The target is the HTH-type transcriptional regulator LutR from Planctomycetia.

Target sequence: MQICQRLLMGIFLHTYEAGQKLTVQPLAEQLNVSRTPVREALMELESLGLVDLLPNKGAVVRPFGPNEVREIFHVRRVLEREAAYCAAGTIPVSILEELRSKLKELIAAKKNTLYGSATRELDKKLHSIIAQHCGNQRLLKEISRYSTIYQALADAYYMLLESSERYLRPEENEEHLAIVEALLLGNSEKARDAMEFHLGQAVEAYIGDRFIGSDDSLENN

Starting minibinder: MKKVKKLKKLIRQFLVALYENRGHEEAKAQAKKLMKLYRKLNDPDFDEKDAKKILKALKKILKQAKKKFGNKKAYKEVDKLIKEIDK

This is the structural model for those sequences.
Amino acid sequence: MQICQRLLMGIFLHTYEAGQKLTVQPLAEQLNVSRTPVREALMELESLGLVDLLPNKGAVVRPFGPNEVREIFHVRRVLEREAAYCAAGTIPVSILEELRSKLKELIAAKKNTLYGSATRELDKKLHSIIAQHCGNQRLLKEISRYSTIYQALADAYYMLLESSERYLRPEENEEHLAIVEALLLGNSEKARDAMEFHLGQAVEAYIGDRFIGSDDSLENN
Amino acid sequence: MKKVKKLKKLIRQFLVALYENRGHEEAKAQAKKLMKLYRKLNDPDFDEKDAKKILKALKKILKQAKKKFGNKKAYKEVDKLIKEIDK
Repeated sequence: MQICQRLLMGIFLHTYEAGQKLTVQPLAEQLNVSRTPVREALMELESLGLVDLLPNKGAVVRPFGPNEVREIFHVRRVLEREAAYCAAGTIPVSILEELRSKLKELIAAKKNTLYGSATRELDKKLHSIIAQHCGNQRLLKEISRYSTIYQALADAYYMLLESSERYLRPEENEEHLAIVEALLLGNSEKARDAMEFHLGQAVEAYIGDRFIGSDDSLENN
Repeated sequence: MKKVKKLKKLIRQFLVALYENRGHEEAKAQAKKLMKLYRKLNDPDFDEKDAKKILKALKKILKQAKKKFGNKKAYKEVDKLIKEIDK
């Protein structure tokens, strides 16, 4: 798991370039780990469409840029809006009230150095709770697979954008609150619509001139 | 131009190396410094005569990172890129 996230960071920041062959033994040495977890990480990346496995000893890195981010978020939107629809009325009220309280506190607080990390933690918890309570184990599994990609992307986003004096969209926690309130009402359609809106807005944070390496696209250079 | 691309790659590799310490305040501070240098290199008006100043700053940040977080294999690729740029 941790090795997969380290390789994802290399792909996102283009230190592993499109078309580059990743070989198990050099990666194991670079990462100071044995070969087995490297092989497992490459298999996971292949299942997520980020590398193509080679028959003998590794993988080839697939292109990664704004189009790939849009495609990942499109799949995420389809899966998670349905999970929100199905989870309405099934999540314990005490869990939803705790989330609402924390979100209201965060919205009321002025932005500071911890705002981004607190927002990320609530984001992870909200999406996880919805998936866990959607009543469909196969939907939960697919959402969990994709969470590996966008958790690593979110980590990169917060690290890089906080350092650039711009950070998290101020509207994100309001969007999270709208989802929680729809879930508290038990309104499936409102929960689906709120999740779809939120994820449609979230993708824009990762695209454009804020995406490190996009001006160095391998296709253009 | 070729030196600018190598400096950008060095910064990206340095950021990957810092990712293992992403919760640490010093790693965040170093990432801020690296991103400021990266934005200078992205400026279409960047004067390549200043490339040596950028490299010098990166070496200083790397020395501080190695002291704080140890000399990990993650910085091996950063060291390699520095040698290539110095040639």

All structures and effects on binding described here come from computation, not experiment.

The first candidate, K9R with Q13F, leaves the modelled interface about as good as before. In the binder's first helix, F13 lies against target T15 as the glutamine did, and R9 only grazes that threonine. Binder R12 gains a salt bridge to target E17 but loses its hydrogen bond to the target's L13 backbone, so the changes may cancel. The starting design remains the incumbent.

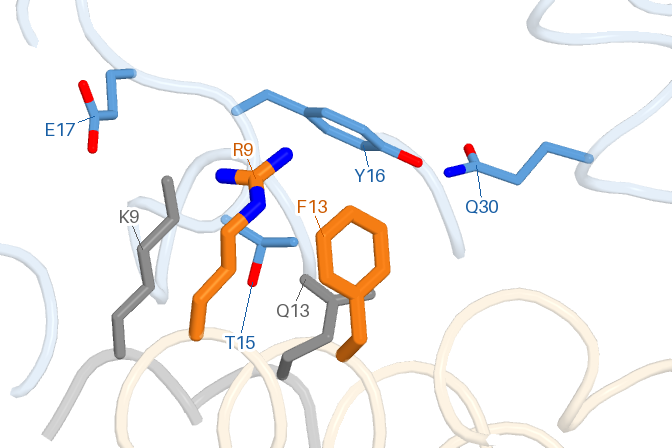
Q13F and K9R near target T15, Y16, E17 and Q30, with old side chains in gray, new ones in orange and target residues in blue. Throughout, dashed lines are the polar contacts of just the one model drawn; the text goes by what most predictions agree on, which may be fewer bonds.

With E20L and E25P, computed binding hardly moves, and neither swap is kept. Binder E20, in the loop after the first helix, forms a salt bridge with target R6, which leucine scarcely reaches. Position 25 has no lasting contact either way. The salt bridge therefore looks dispensable.

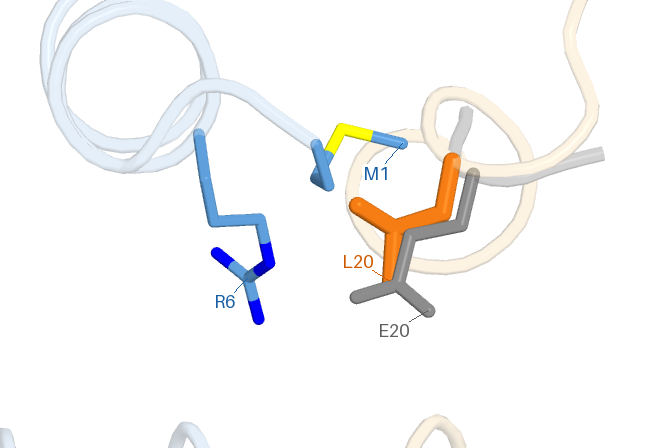
E20L beside target M1 and R6.

R12N with A31V is predicted to impair binding. Binder R12 rests on target L13 and hydrogen-bonds to its backbone, while A31, in the second helix, touches target M159. Asparagine may be too short to replace the arginine, but the candidate cannot be placed reliably, and either swap could be responsible.

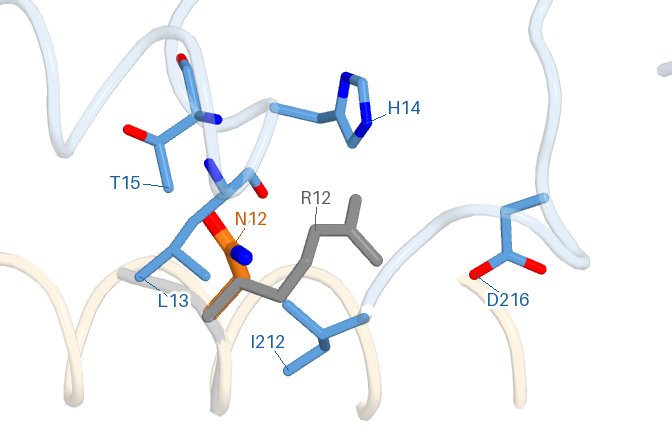
R12N laid onto the incumbent's pose, near target L13, H14, T15 and D216.

Swapping in two tyrosines, K5Y and R39Y, gives a predicted loss. Neither original residue holds a steady contact with the target, and the new binding mode is uncertain, so the contacts offer no explanation.

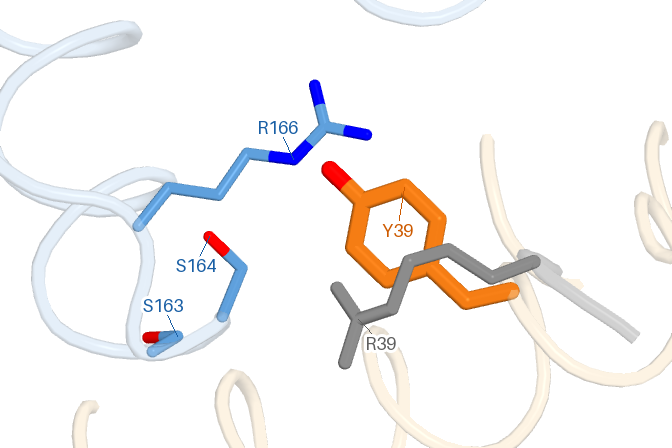
R39Y near target S163, S164 and R166.

K9R paired with E20P underperforms in silico, and its placement is unclear. Proline cannot keep the salt bridge to target R6, but leucine gave that up at little apparent cost. Since K9R was also tolerated earlier, the likelier problem is proline's constraint on the binder loop.

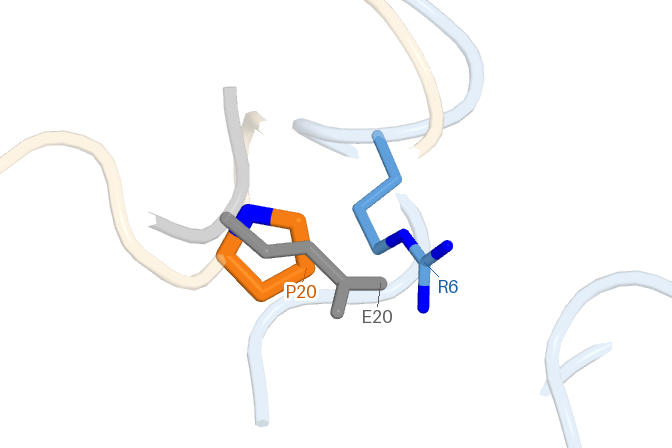
E20P beside target R6.

Under R12F and E20R, the modelled interface deteriorates sharply, leaving no dependable pose. Phenylalanine cannot donate the side-chain hydrogen bond that binder R12 makes to the target's L13 backbone. Arginine at binder position 20 would also set a positive charge beside target R6. Both could contribute.

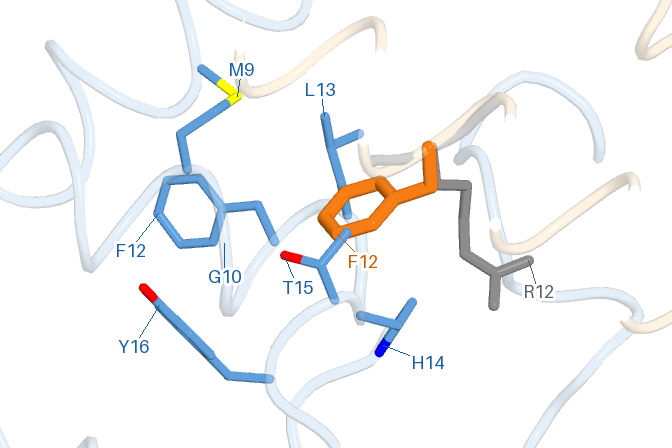
R12F laid onto the incumbent's pose, near target M9, L13, H14 and T15.

Computed binding goes down with Y19L and E77D. Binder Y19 lies across target Q5 and M9, whereas E77, in the fourth helix, only brushes target Q30. The candidate's position is unresolved, but losing the broad aromatic ring seems the more probable cause.

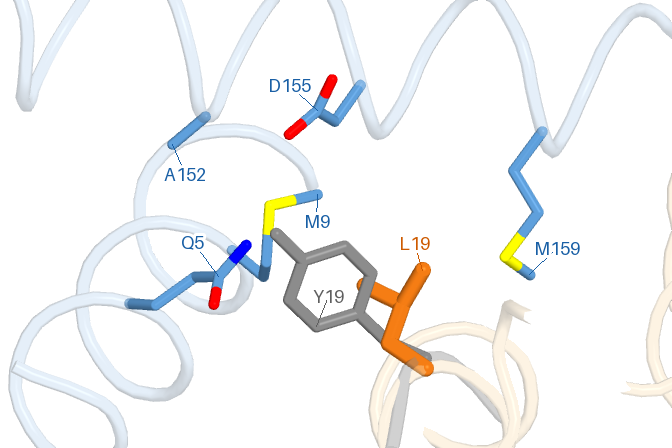
Y19L among target Q5, M9, D155 and M159.

K8R with M35S is predicted to improve binding. Binder R8 keeps the lysine's salt bridge to target D216 and also reaches target E219. In the second helix, serine gives up methionine's contact with target I212 but stays against target L160 and hydrogen-bonds to its backbone. Binder Y38 now meets target L160 and D215, suggesting that a smaller residue at 35 lets this helix settle closer. The two swaps share the credit, and this candidate becomes the incumbent.

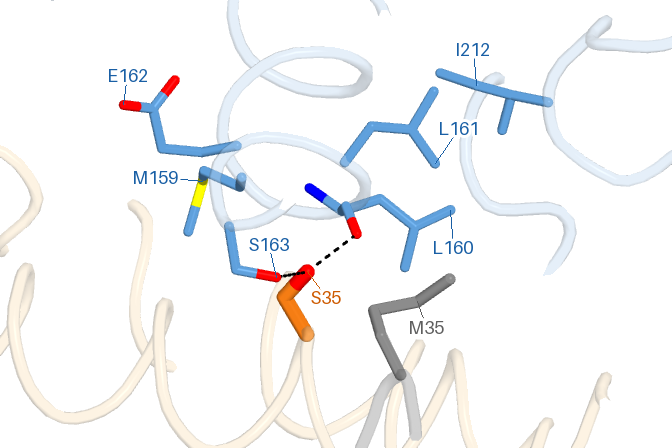
M35S near target M159, L160, E162 and I212.

V16T and Y19W together bring a large predicted loss. Binder V16 sits on the nonpolar side chains of target M9 and L13, whereas threonine leaves them to hydrogen-bond with target T15. Tryptophan at 19 still covers target Q5, M9 and M159 but lacks tyrosine's hydrogen bond to target D155. Binder R22 also loses its salt bridge to that aspartate. The site seems to prefer a nonpolar residue at 16 and tyrosine's hydroxyl at 19.

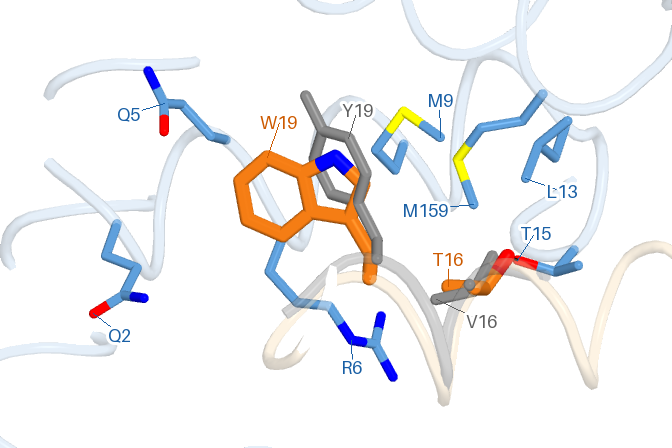
Y19W and V16T near target Q5, M9, L13, T15 and M159.

The candidate carrying S35V and R39M falls far below the incumbent in silico. In the incumbent, binder S35 hydrogen-bonds to the target's L160 backbone, and binder R39 to target S163. Neither nonpolar replacement can make those bonds, which may be why no trustworthy complex emerges.

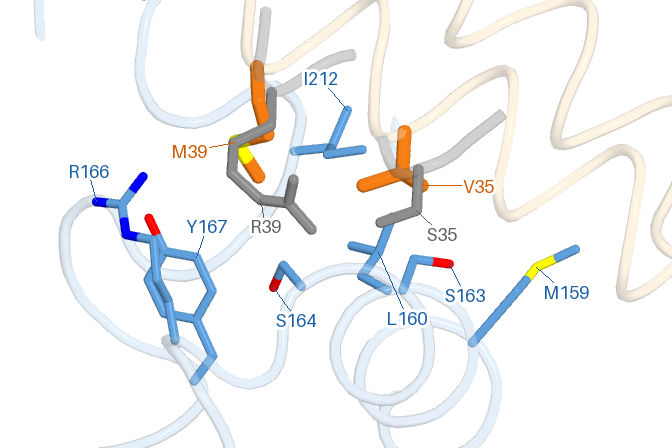
S35V and R39M near target M159, L160, S163 and S164.

E20R with R39P is predicted to impair binding severely, and the pose is again in doubt. Arginine at 20 would turn an attraction to target R6 into a repulsion. Proline at 39 removes the side chain that bonds to target S163 and probably distorts the binder's second helix.

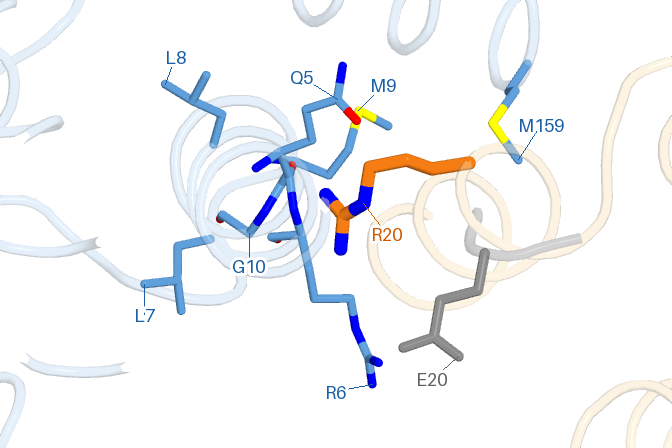
E20R laid onto the incumbent's pose, near target Q5, R6 and M9.

A31T with N42F makes little difference to computed binding. Binder T31 sits more firmly on target M159 than alanine did, and F42 leans on target R210, where asparagine just skimmed target D215. The loss of polar contacts with target D155 and S163 may offset this added packing. The incumbent stays.

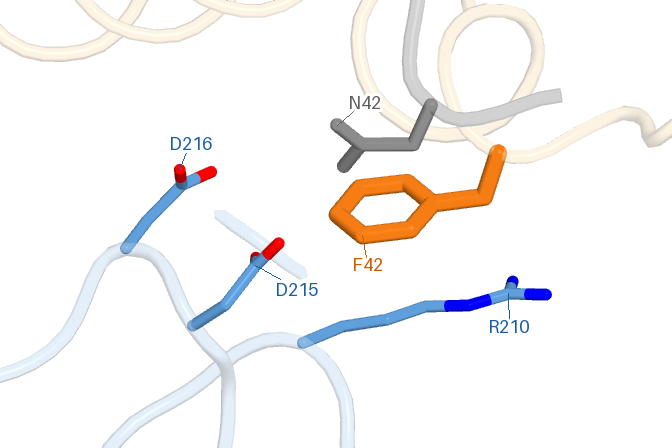
N42F near target R210, D215 and D216.

Combining Q13F with N42L yields a predicted gain. Binder F13 again takes glutamine's place against target T15, while L42 turns a glancing contact with target D215 into steady packing. Q13F brought no net change alongside K9R, which hints that the leucine matters, but that was an earlier incumbent and neither swap is tested alone. Both are carried forward.

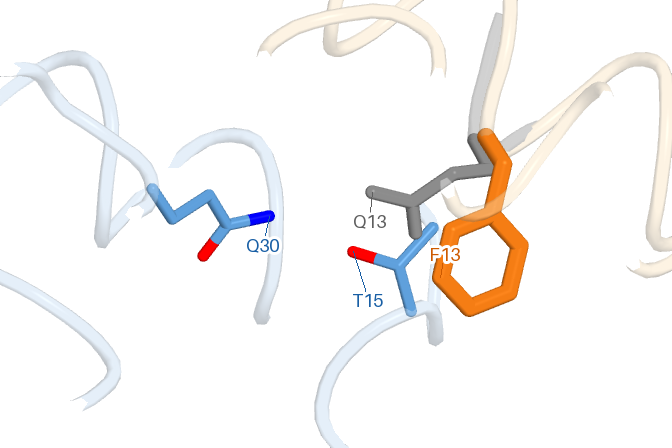
Q13F beside target T15 and Q30.

With R8E and V16I, computed binding drops steeply. Glutamate at binder position 8 loses the salt bridge to target D216, whose charge it now shares. Isoleucine at 16 retains target M9, L13 and T15 but not R6 or G10. The binder shifts, and its R12 also lets go of target D216. Charge repulsion is a plausible cause, as is extra bulk where valine fits closely.

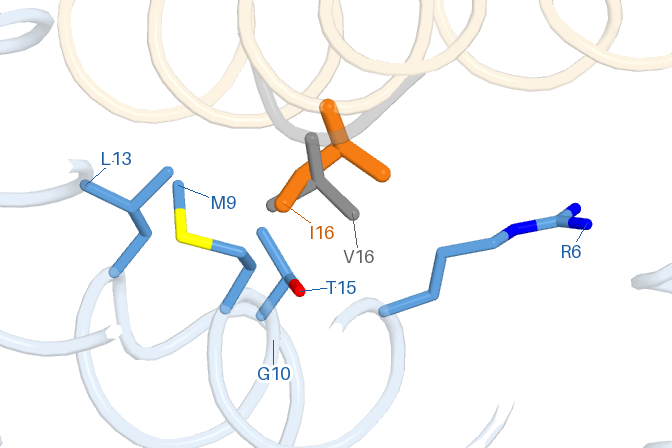
V16I among target R6, M9, G10, L13 and T15.

The modelled interface deteriorates with L15F and R22T. Binder F15 touches target M159 and L160 just as leucine did, but the shorter T22 cannot keep arginine's hydrogen bond to target Q5. The binder moves, drawing its V16 and Y19 away from target R6. Either the larger ring or the lost loop contact could be behind that movement.

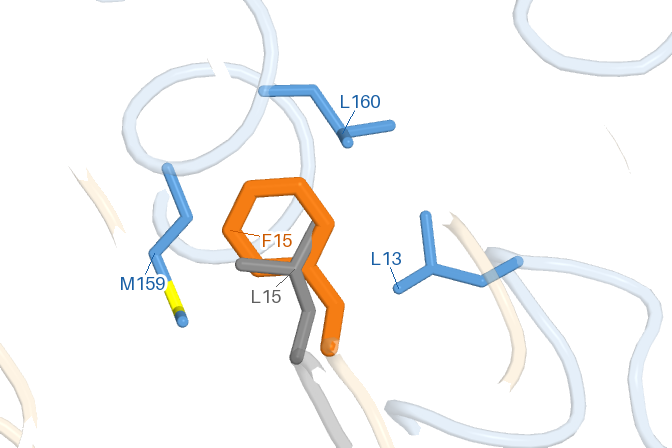
L15F against target L13, M159 and L160.

L15P plus R39E underperforms by a wide margin in silico, with no clear binding mode. Proline would remove leucine's packing against target M159 and L160 and disturb the binder's first helix. Binder R39 pairs with target E162 in this incumbent, so a glutamate there would probably be repelled.

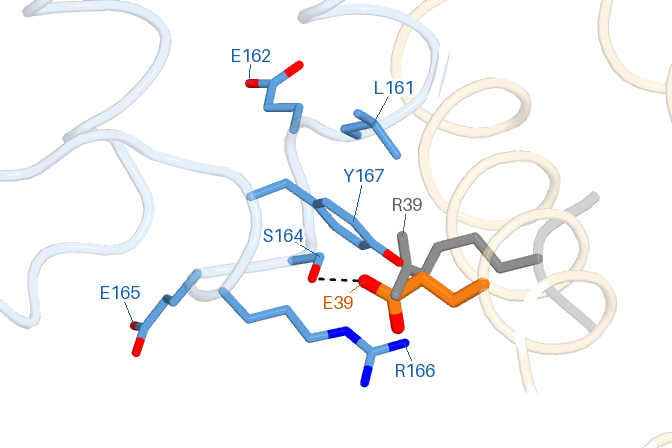
R39E near target E162, S164, E165 and R166.

After K2L and K5R, predicted binding is essentially unchanged. Binder position 2 stays clear of the target, and R5 rests on target E219, where lysine only brushed target N220. This end of the first helix appears peripheral, and neither swap is adopted.

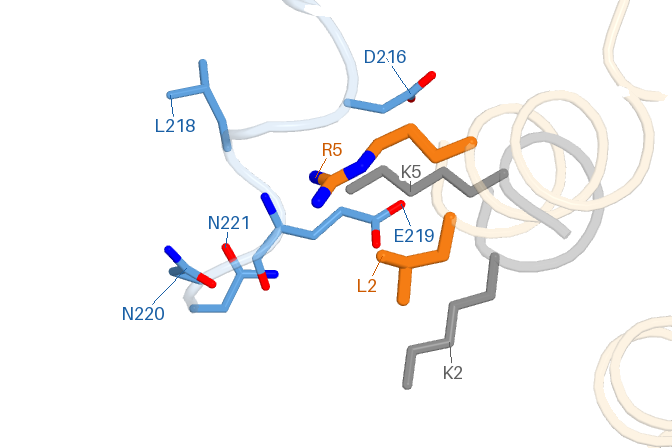
K5R and K2L near target D216, E219 and N220.

E20M with K36L outperforms the incumbent in silico and replaces it. Binder M20 trades the salt bridge with target R6 for packing against both that arginine and target Q2. Its long, flexible side chain may reach a surface that leucine at 20 could not. Binder L36 makes only slight contact with target S163, and binder R39 now lies against target S164. The contacts point toward methionine, though the swaps are not separated.

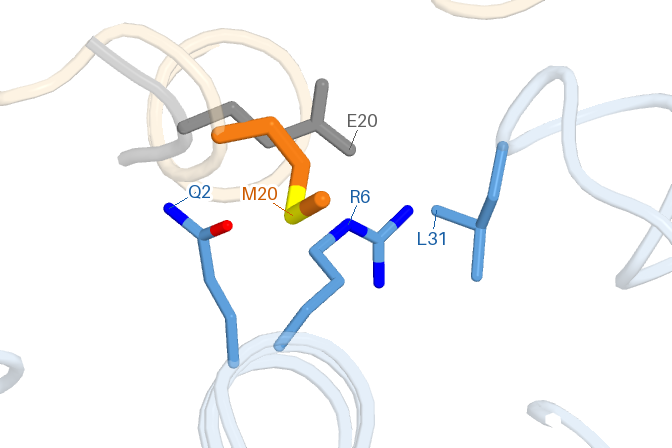
E20M near target Q2, R6 and L31.

The best design overall carries K8R, Q13F, E20M, M35S, K36L and N42L. It is predicted to bind far better than the start, and its interface is modelled with confidence.

Final sequence: MKKVKKLRKLIRFFLVALYMNRGHEEAKAQAKKLSLLYRKLLDPDFDEKDAKKILKALKKILKQAKKKFGNKKAYKEVDKLIKEIDK

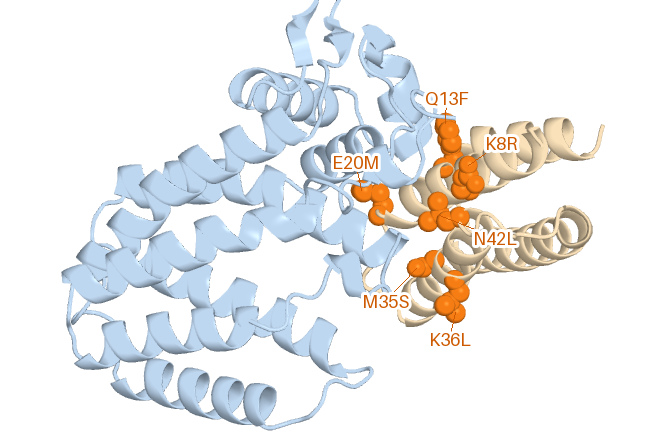
The final complex, with the target in pale blue, the binder in pale orange and the side chains that differ from the start as orange spheres.

The predictions favor a binder whose first helix covers the target's M9, L13, M159 and L160, though the evidence for each position comes from paired swaps. This patch suits leucine at binder position 15, a compact nonpolar valine at 16 and tyrosine at 19, whose hydroxyl reaches target D155. Arginines at 8 and 12 complement target D216, with R12 also bonding to the target's L13 backbone, and phenylalanine at 13 fits against target T15. In the binder's loop, methionine at 20 packs against target Q2 and R6, and arginine at 22 bonds to target Q5.

On the binder's second helix, the models favor a small hydrogen-bond donor at 35 for the target backbone at L160 and E162. Tyrosine at 38 adds packing on target L160, arginine at 39 faces the target's E162–S164 loop, and leucines are accommodated at 36 and 42. The predictions argue against acidic residues at binder positions 8 and 39, a positive charge at 20, proline at 15, 20 or 39, and larger side chains at 15, 16 or 19.